# Shaping a nanobody against a VapC family toxin

The target is a VapC family toxin from a type II toxin-antitoxin system in the DPANN group of archaea.

Target sequence: MKQKYYLDTCIWRDYYENRSDKFRPLGEWALELLNLIIKNKDEILVSELVIKELGTEYSKGRIKDLFEINGVTILFIPTLQQQRFEAIKLSQKRKVHASDALHAVLARDNKAILVSRDNHFLELLDIVDVKKPEDLI

Starting nanobody (VHH): QVQLVESGGGLVQAGGSLRLSCAASGFTSGANVIYWYRQAPGKEREWVAAIYSEIGIVEYADSVKGRFTISRDNAKNTVYLQMNSLKPEDTAVYYCYVFDGSDYWGQGTQVTVSA

Folding the sequences together gives this model.
């Protein structure tokens, strides 16, 4: 079975802008994860939510270019109404932002590893497998 | 406010074709994803196809892949679902759907495929 990865928006941004902090080459780690995904012929899932979040900072043409990565299989997944409803309930119960809950629900329902650095996902580890890029490479 | 109006449904023999239209307007963003869903009698609504028109990407449910094609006419702000090689199990009410802060559904168009 091919492994499925759901990259949250910050991971796409780390990759695209080749970001780093003082001691961590975040963009290089994101690139290494992409190279591993290509090598293993695994899949990256993209939701409407990821596209909308990227759209707050990047033009639509730039987002299209970002998803045209040579050698990567990118699957665009639908967001179902019941998933949106569950994310709202989960957000209220766990005191996390509704968008974070929706990312988690989408990754869970598609049997994907959610790739993120956001500590808010610590509240959701019982429902979704969350990893940082460096923990996968 | 978002408005979605479907048309093009009807009765067709198995193996035939239909083209559904979804006229869409009133979005707060130009980058909306437009979905087709369908609901067969006694079943839950199921996703059929999606178009991310601003980035040129389309996706299909496995049950319709290779038979259905979603497209957009930019000049008319209309999304189409071309349905070929229709089967009786494609019989359903077809809805277009958008999420734009809230859920927006069209009123639906009936497709009936006879044996």
């Amino acid at each position: 079975m091919k492994q499925k990865y759901y990259l949250d928006t910050c991971i796409w941004r780390d990759y695209y802008e080749n970001r780093s902090d003082k001691f961590r080459p975040l963009g290089e780690w994101a690139l290494e994860l992409l190279n591993l995904i290509i090598k293993n012929k695994d899949e990256i899932l993209v939701s409407e939510l990821v596209i909308k979040e990227l759209g707050t900072e990047y033009s639509k043409g730039r987002i299209k270019d970002l998803f045209e990565i040579n050698g990567v299989t990118i699957l665009f997944i639908p967001t179902l109404q019941q998933q949106r409803f569950e994310a709202i309930k989960l957000s209220q119960k766990r005191k996390v932002h509704a968008s974070d809950a929706l990312h988690a629900v989408l990754a869970r329902d598609n049997k994907a590893i959610l790739v993120s650095r956001d500590n808010h996902f610590l509240e959701l580890l019982d429902i979704v497998d969350v990893k940082k890029p460096e923990d996968l490479i | 406010q978002v408005q979605l109006v479907e048309s093009g449904g009807g009765l067709v023999q198995a193996g035939g074709s239909l083209r559904l239209s979804c006229a869409a307007s009133g979005f707060t963003s130009g980058a909306n994803v437009i979905y087709w869903y369908r609901q067969a009698p006694g079943k839950e609504r199921e996703w059929v196809a999606a178009i991310y028109s601003e980035i040129g990407i389309v996706e299909y449910a496995d049950s319709v892949k290779g038979r259905f094609t979603i497209s957009r006419d930019n000049a008319k702000n209309t999304v189409y679902l071309q349905m070929n090689s229709l089967k009786p199990e494609d019989t359903a009410v077809y809805y277009c759907y958008v999420f734009d802060g809230s859920d927006y559904w069209g009123q639906g168009t009936q497709v009936t495929v006879s044996a």

The site includes target residues E48, I51, K52, G55, K60, I63, K64, F67, Q81 and R84 in helices, F76 and I77 in a strand, and P78 to L80 in a loop. Numbering is sequential along each chain, with no antibody scheme, and residues are the nanobody's unless labelled as the target's.

All structures and binding effects here are computed and would need experiments to confirm them. Each design is made from, and compared with, the best so far, called the working design.

## 1. Y52->F

In CDR2, Y52 lies against target I51 and F76 and hydrogen-bonds to the backbone of target I77. The swap to F is predicted to strengthen binding and enters the working design. F52 loses the hydrogen bond but packs on target E48, I51 and F76, while I55 trades target K60 for F76. This largely nonpolar patch probably suits a ring with no hydroxyl to desolvate.

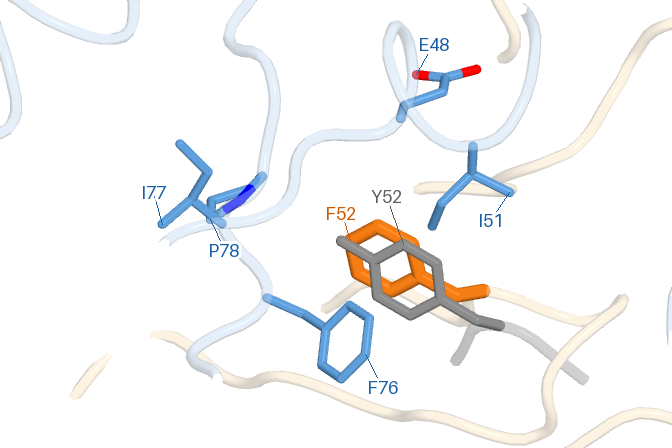
Y52->F beside target I51, F76 and I77, with the old side chain gray, the new one orange and target residues blue. Only one of the repeated predictions is pictured each time, with dashes for its possible hydrogen bonds; the description keeps to bonds found in a majority of the models.

## 2. E54->L and I55->V

Also in CDR2, E54 rests on target K60, and I55 on target F76. Together the swaps are computed to be strongly favorable, and both are kept. L54 contacts target K60 and I63, V55 stays on target F76, and F52 gains target I77. Leucine may suit the hydrocarbon of lysine and isoleucine better than a carboxylate does, though the two swaps cannot be credited separately.

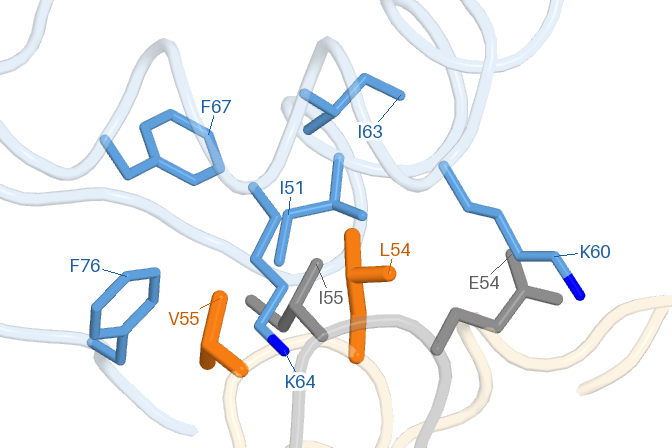
E54->L and I55->V near target K60, I63 and F76.

## 3. V33->N and Y35->K

V33 in CDR1 packs on target E48. Y35 hydrogen-bonds to target E48 and the T79 backbone, and leans on target P78. This pair is predicted to weaken binding greatly and is discarded. No reliable bound pose emerges, so new contacts cannot be described. Losing the tyrosine's bonds and packing is a plausible cause, but V33->N may contribute.

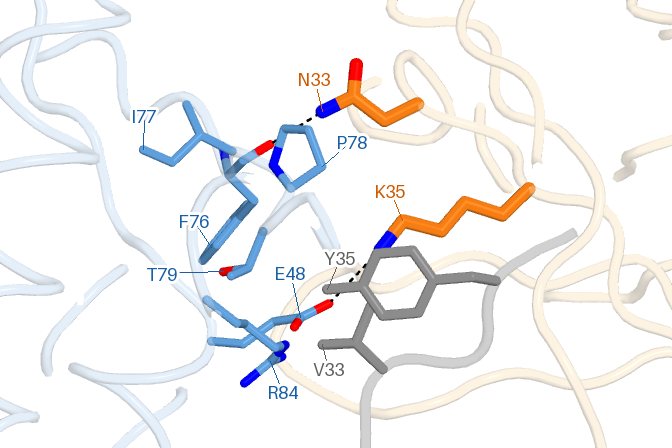
V33->N and Y35->K near target E48, P78 and T79.

## 4. A31->I and D103->Y

A31 in CDR1 only grazes target I51 and K60, as D103 in CDR3 does target Q81 and R84. The combination is computed to be unfavorable and is dropped. I31 finds no lasting contact, and Y103 merely brushes target Q81, R84 and I88. Both may add hydrophobic surface without burying it.

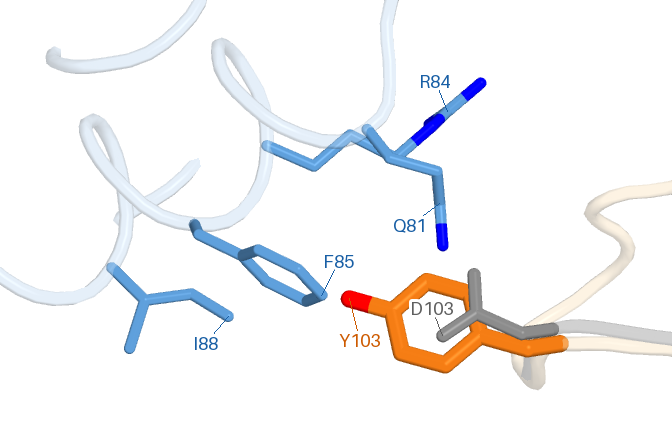
D103->Y near target Q81, R84 and I88.

## 5. L54->N and F99->H

L54 sits against target K60 and I63, and F99 in CDR3 against target R84. A large loss of binding is predicted, so neither swap stays. N54 keeps target K60 but loses I63, while H99 remains on target R84. Framework Y37 loses its hydrogen bond to the target Q81 backbone, although D103 gains one to that residue and V55 reaches target F67. Poorer nonpolar packing at either swapped position could explain the loss.

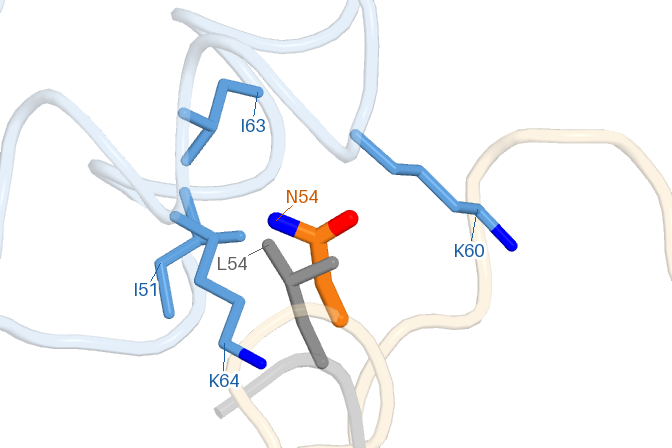
L54->N near target K60 and I63.

## 6. G30->E and A31->L

These CDR1 residues make only glancing contact, G30 with target K60 and A31 with target I51 and K60. The pair is predicted to strengthen binding and joins the working design. E30 now packs on target K60, and L31 on target I51. N32 and the F99 backbone gain hydrogen bonds to target K52, and the V33 backbone gains one to target E48. The longer side chains may jointly seat the loop more closely, with an acid suiting the nearby lysine.

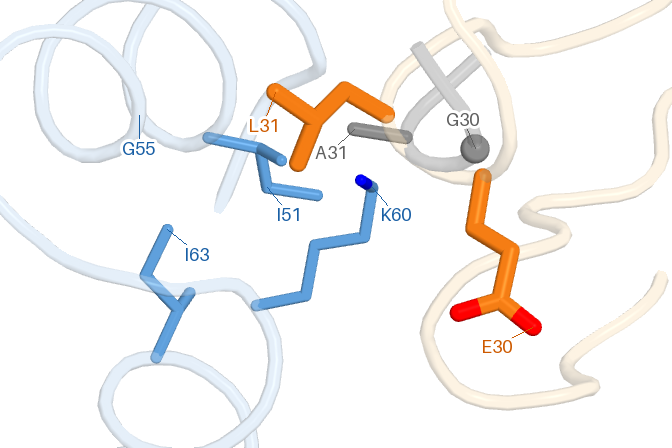
G30->E and A31->L near target I51 and K60.

## 7. I57->A and F99->Y

I57 in CDR2 touches target F76. F99 packs on target R84 and hydrogen-bonds through its backbone to target K52. Predicted binding is essentially unchanged, and the working design stands. A57 and Y99 preserve these contacts, suggesting that position 57 needs little bulk.

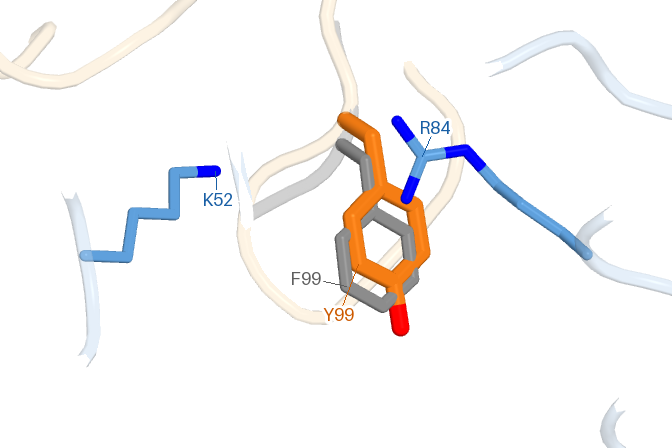
F99->Y beside target K52 and R84.

## 8. T28->D

T28 in CDR1 has no consistent contact with the target. The swap is computed to be neutral and is not adopted. D28 forms a salt bridge with target K60, and D100 forms one with target K52. Such charge pairs may only just repay the cost of shedding water.

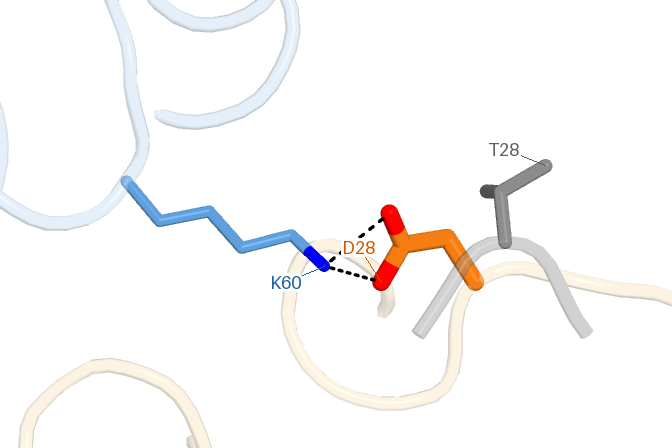
T28->D beside target K60.

## 9. S29->Y and V55->Y

S29 in CDR1 makes no lasting target contact, while V55 rests on target F76. The two tyrosines are predicted to weaken binding and are rejected. Y29 meets target K52, and Y55 packs on target K64, E68 and F76, hydrogen-bonding to the K64 backbone. However, L54 moves from target K60 toward I51, F67 and F76, and the hydrogen bonds from N32 and V33 disappear. The added bulk seems to disturb the existing fit.

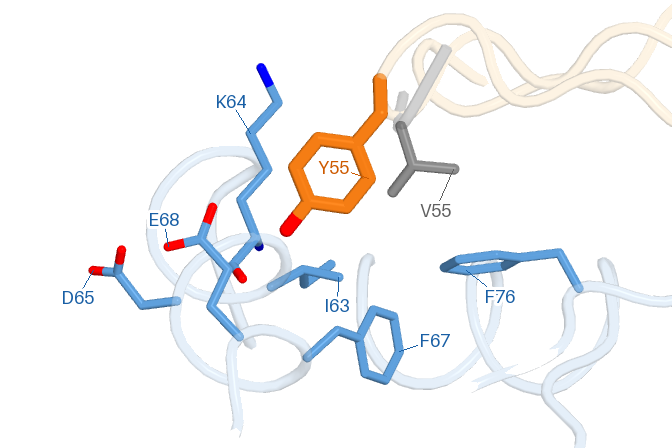
V55->Y near target K64, E68 and F76.

## 10. F99->Y

Here F99, which contacts target K52 and R84, is swapped alone. The computed effect is negligible, so the working design keeps F99. Y99 retains the same backbone bond and packing, and its hydroxyl apparently adds little. This also supports reading I57->A in design 7 as neutral.

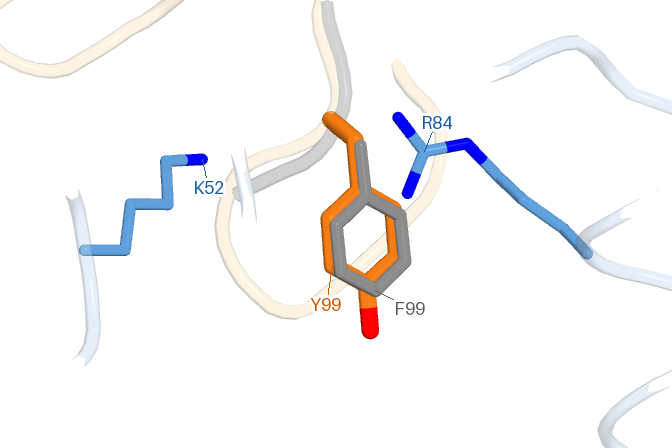
F99->Y with target K52 and R84.

## 11. E30->Y and V55->A

E30 lies along target K60, and V55 against target F76. These swaps are computed to be unfavorable and are set aside. Y30 hardly reaches target K60, and A55 contacts target K64 in place of F76. L31, S53 and L54 gain contacts, but V33 loses its bond to target E48, F52 leaves target I77, and Y97 stops packing on target Q81. Either the lost charge or the smaller side chain at 55 could be responsible.

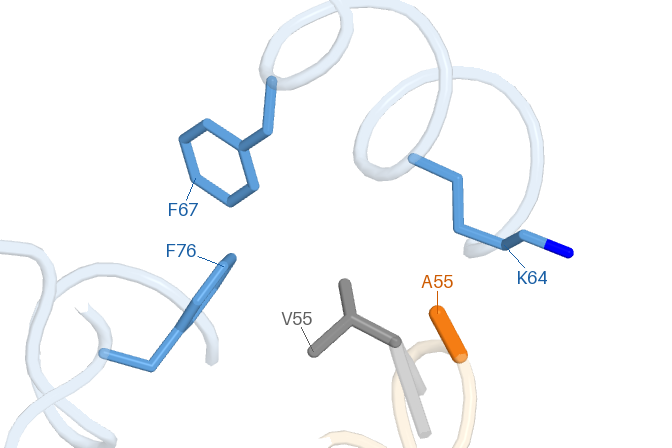
V55->A near target K64, F67 and F76.

## 12. S102->G

S102 in CDR3 does not steadily touch the target. No appreciable change in binding is predicted, and the serine stays. G102 makes no steady contact either, so the side chain here probably matters little.

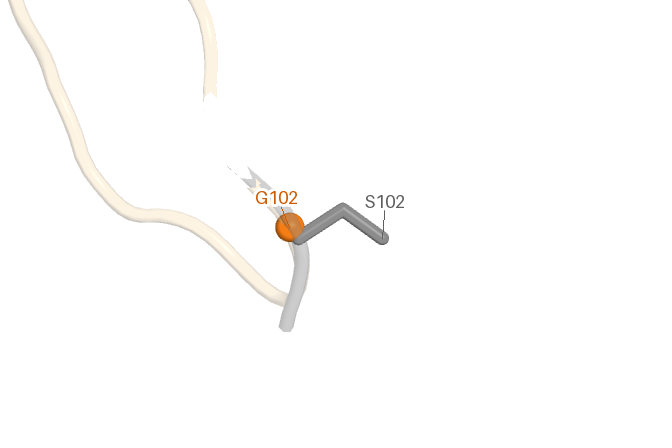
S102->G, with no target residue close enough to be drawn.

## 13. L54->Y and D103->Y

L54 nestles against target K60, I63 and K64, whereas D103 skims target Q81 and R84. The result is computed to be strongly unfavorable, and the working design is retained. Y54 leaves leucine's partners for target I51, and Y103 packs on target F85. L31 gains target K52, but F52 loses target I77 and Y97 loses target Q81. The ring may fit poorly at 54, although D103->Y also featured in the unfavorable design 4 and could share the blame.

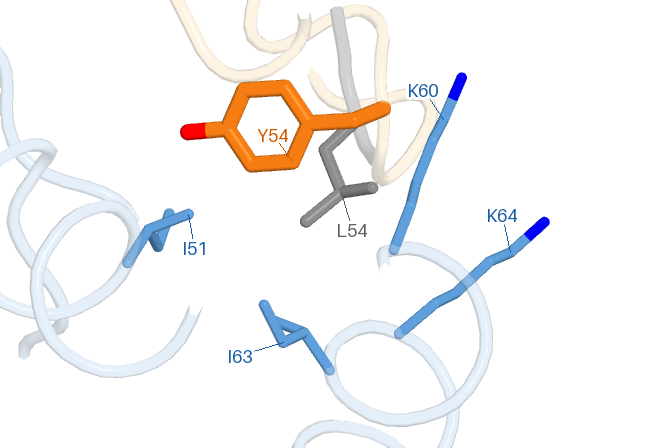
L54->Y near target I51, K60, I63 and K64.

## 14. Y97->E

Y97 in CDR3 hydrogen-bonds to target Q81 and R84 and packs on the former. Predicted binding holds about level, and the swap is not carried forward. E97 keeps no stable target contact. The contacts do not explain why this costs so little.

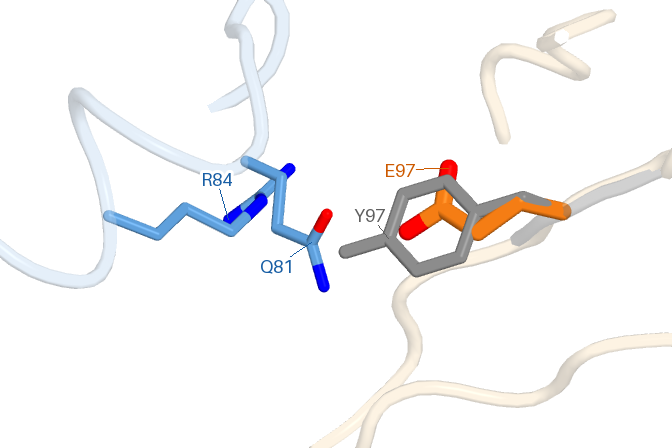
Y97->E near target Q81 and R84.

## 15. F52->W

F52 packs on target I51, F76 and I77. Tryptophan is predicted to weaken binding, so phenylalanine remains. W52 keeps target F76 and I77 and reaches P78, but loses I51. With design 1, this suggests that the patch prefers a compact, wholly nonpolar ring.

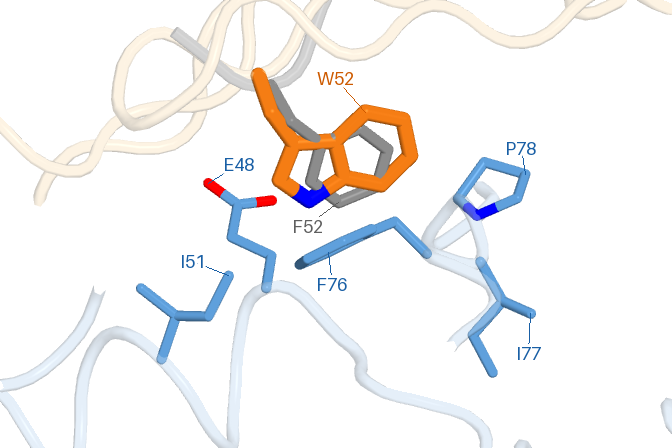
F52->W among target I51, F76, I77 and P78.

## 16. T28->D and F99->Y

T28 has no steady partner, while F99 contacts target K52 and R84. Combining the swaps leaves computed binding much the same, and neither is kept. The salt bridges from D28 to target K60 and D100 to target K52 return, and Y99 behaves like F99. These individually neutral swaps do not appear to cooperate.

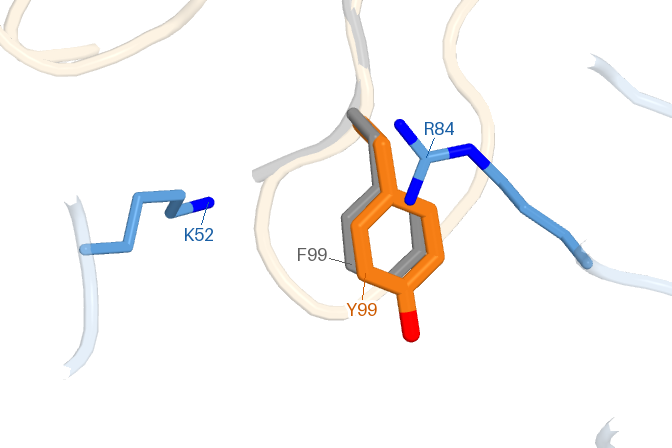
F99->Y next to target K52 and R84.

## 17. T28->D and I57->A

T28 again starts without a steady contact, and I57 rests on target F76. The pair is computed to be neutral, leaving the working design in place. The salt bridges of design 8 recur and A57 stays on target F76, while V55 gains target F67 and F52 loses target I51. Small gains and losses may cancel.

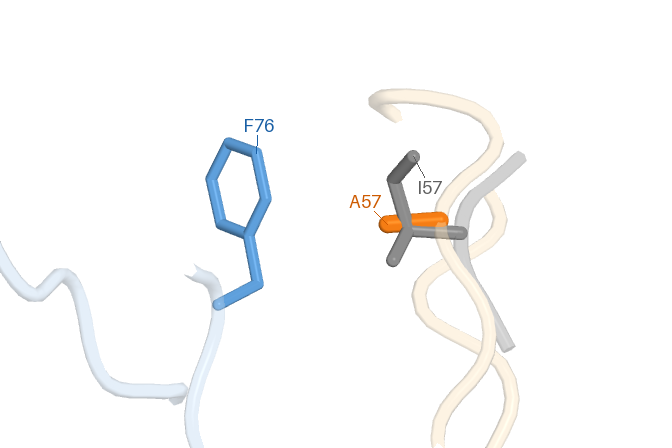
I57->A beside target F76.

## What the target wants

The best overall is design 6, which carries G30->E, A31->L, Y52->F, E54->L and I55->V. It has a confidently modelled interface and is predicted to bind far more strongly than the starting nanobody.

Final sequence: QVQLVESGGGLVQAGGSLRLSCAASGFTSELNVIYWYRQAPGKEREWVAAIFSLVGIVEYADSVKGRFTISRDNAKNTVYLQMNSLKPEDTAVYYCYVFDGSDYWGQGTQVTVSA

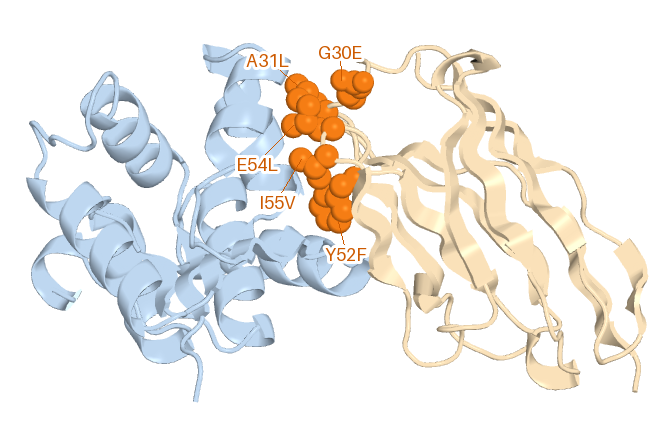
The final complex, with the target pale blue, the nanobody pale orange and side chains that differ from the start as orange spheres.

The predictions favor well-fitted nonpolar side chains on the target's hydrophobic patch: F52 against target I51, F76 and I77, L54 against target K60, I63 and K64, and V55 against target F76. In CDR1 they favor E30 by target K60 together with L31 on target I51. Of these preferences, only the one at 52 is isolated by single swaps.

The modelled interface also rests on hydrogen bonds from N32 to target K52, and from V33 and Y35 to target E48. Framework Y37, W47 and W105 cover the stretch from target P78 to Q81. Either F or Y serves at 99 against target R84, and positions 28, 57, 97 and 102 tolerate the swaps tried.

The predictions argue against Y or W at 52 and against replacing V33 and Y35 together with polar or charged residues. Paired swaps also caution against N or Y at 54, A or Y at 55, and Y at 103. Extra salt bridges to the target's lysines bring no computed gain, so the predictions favor preserving the existing fit over simply adding contacts.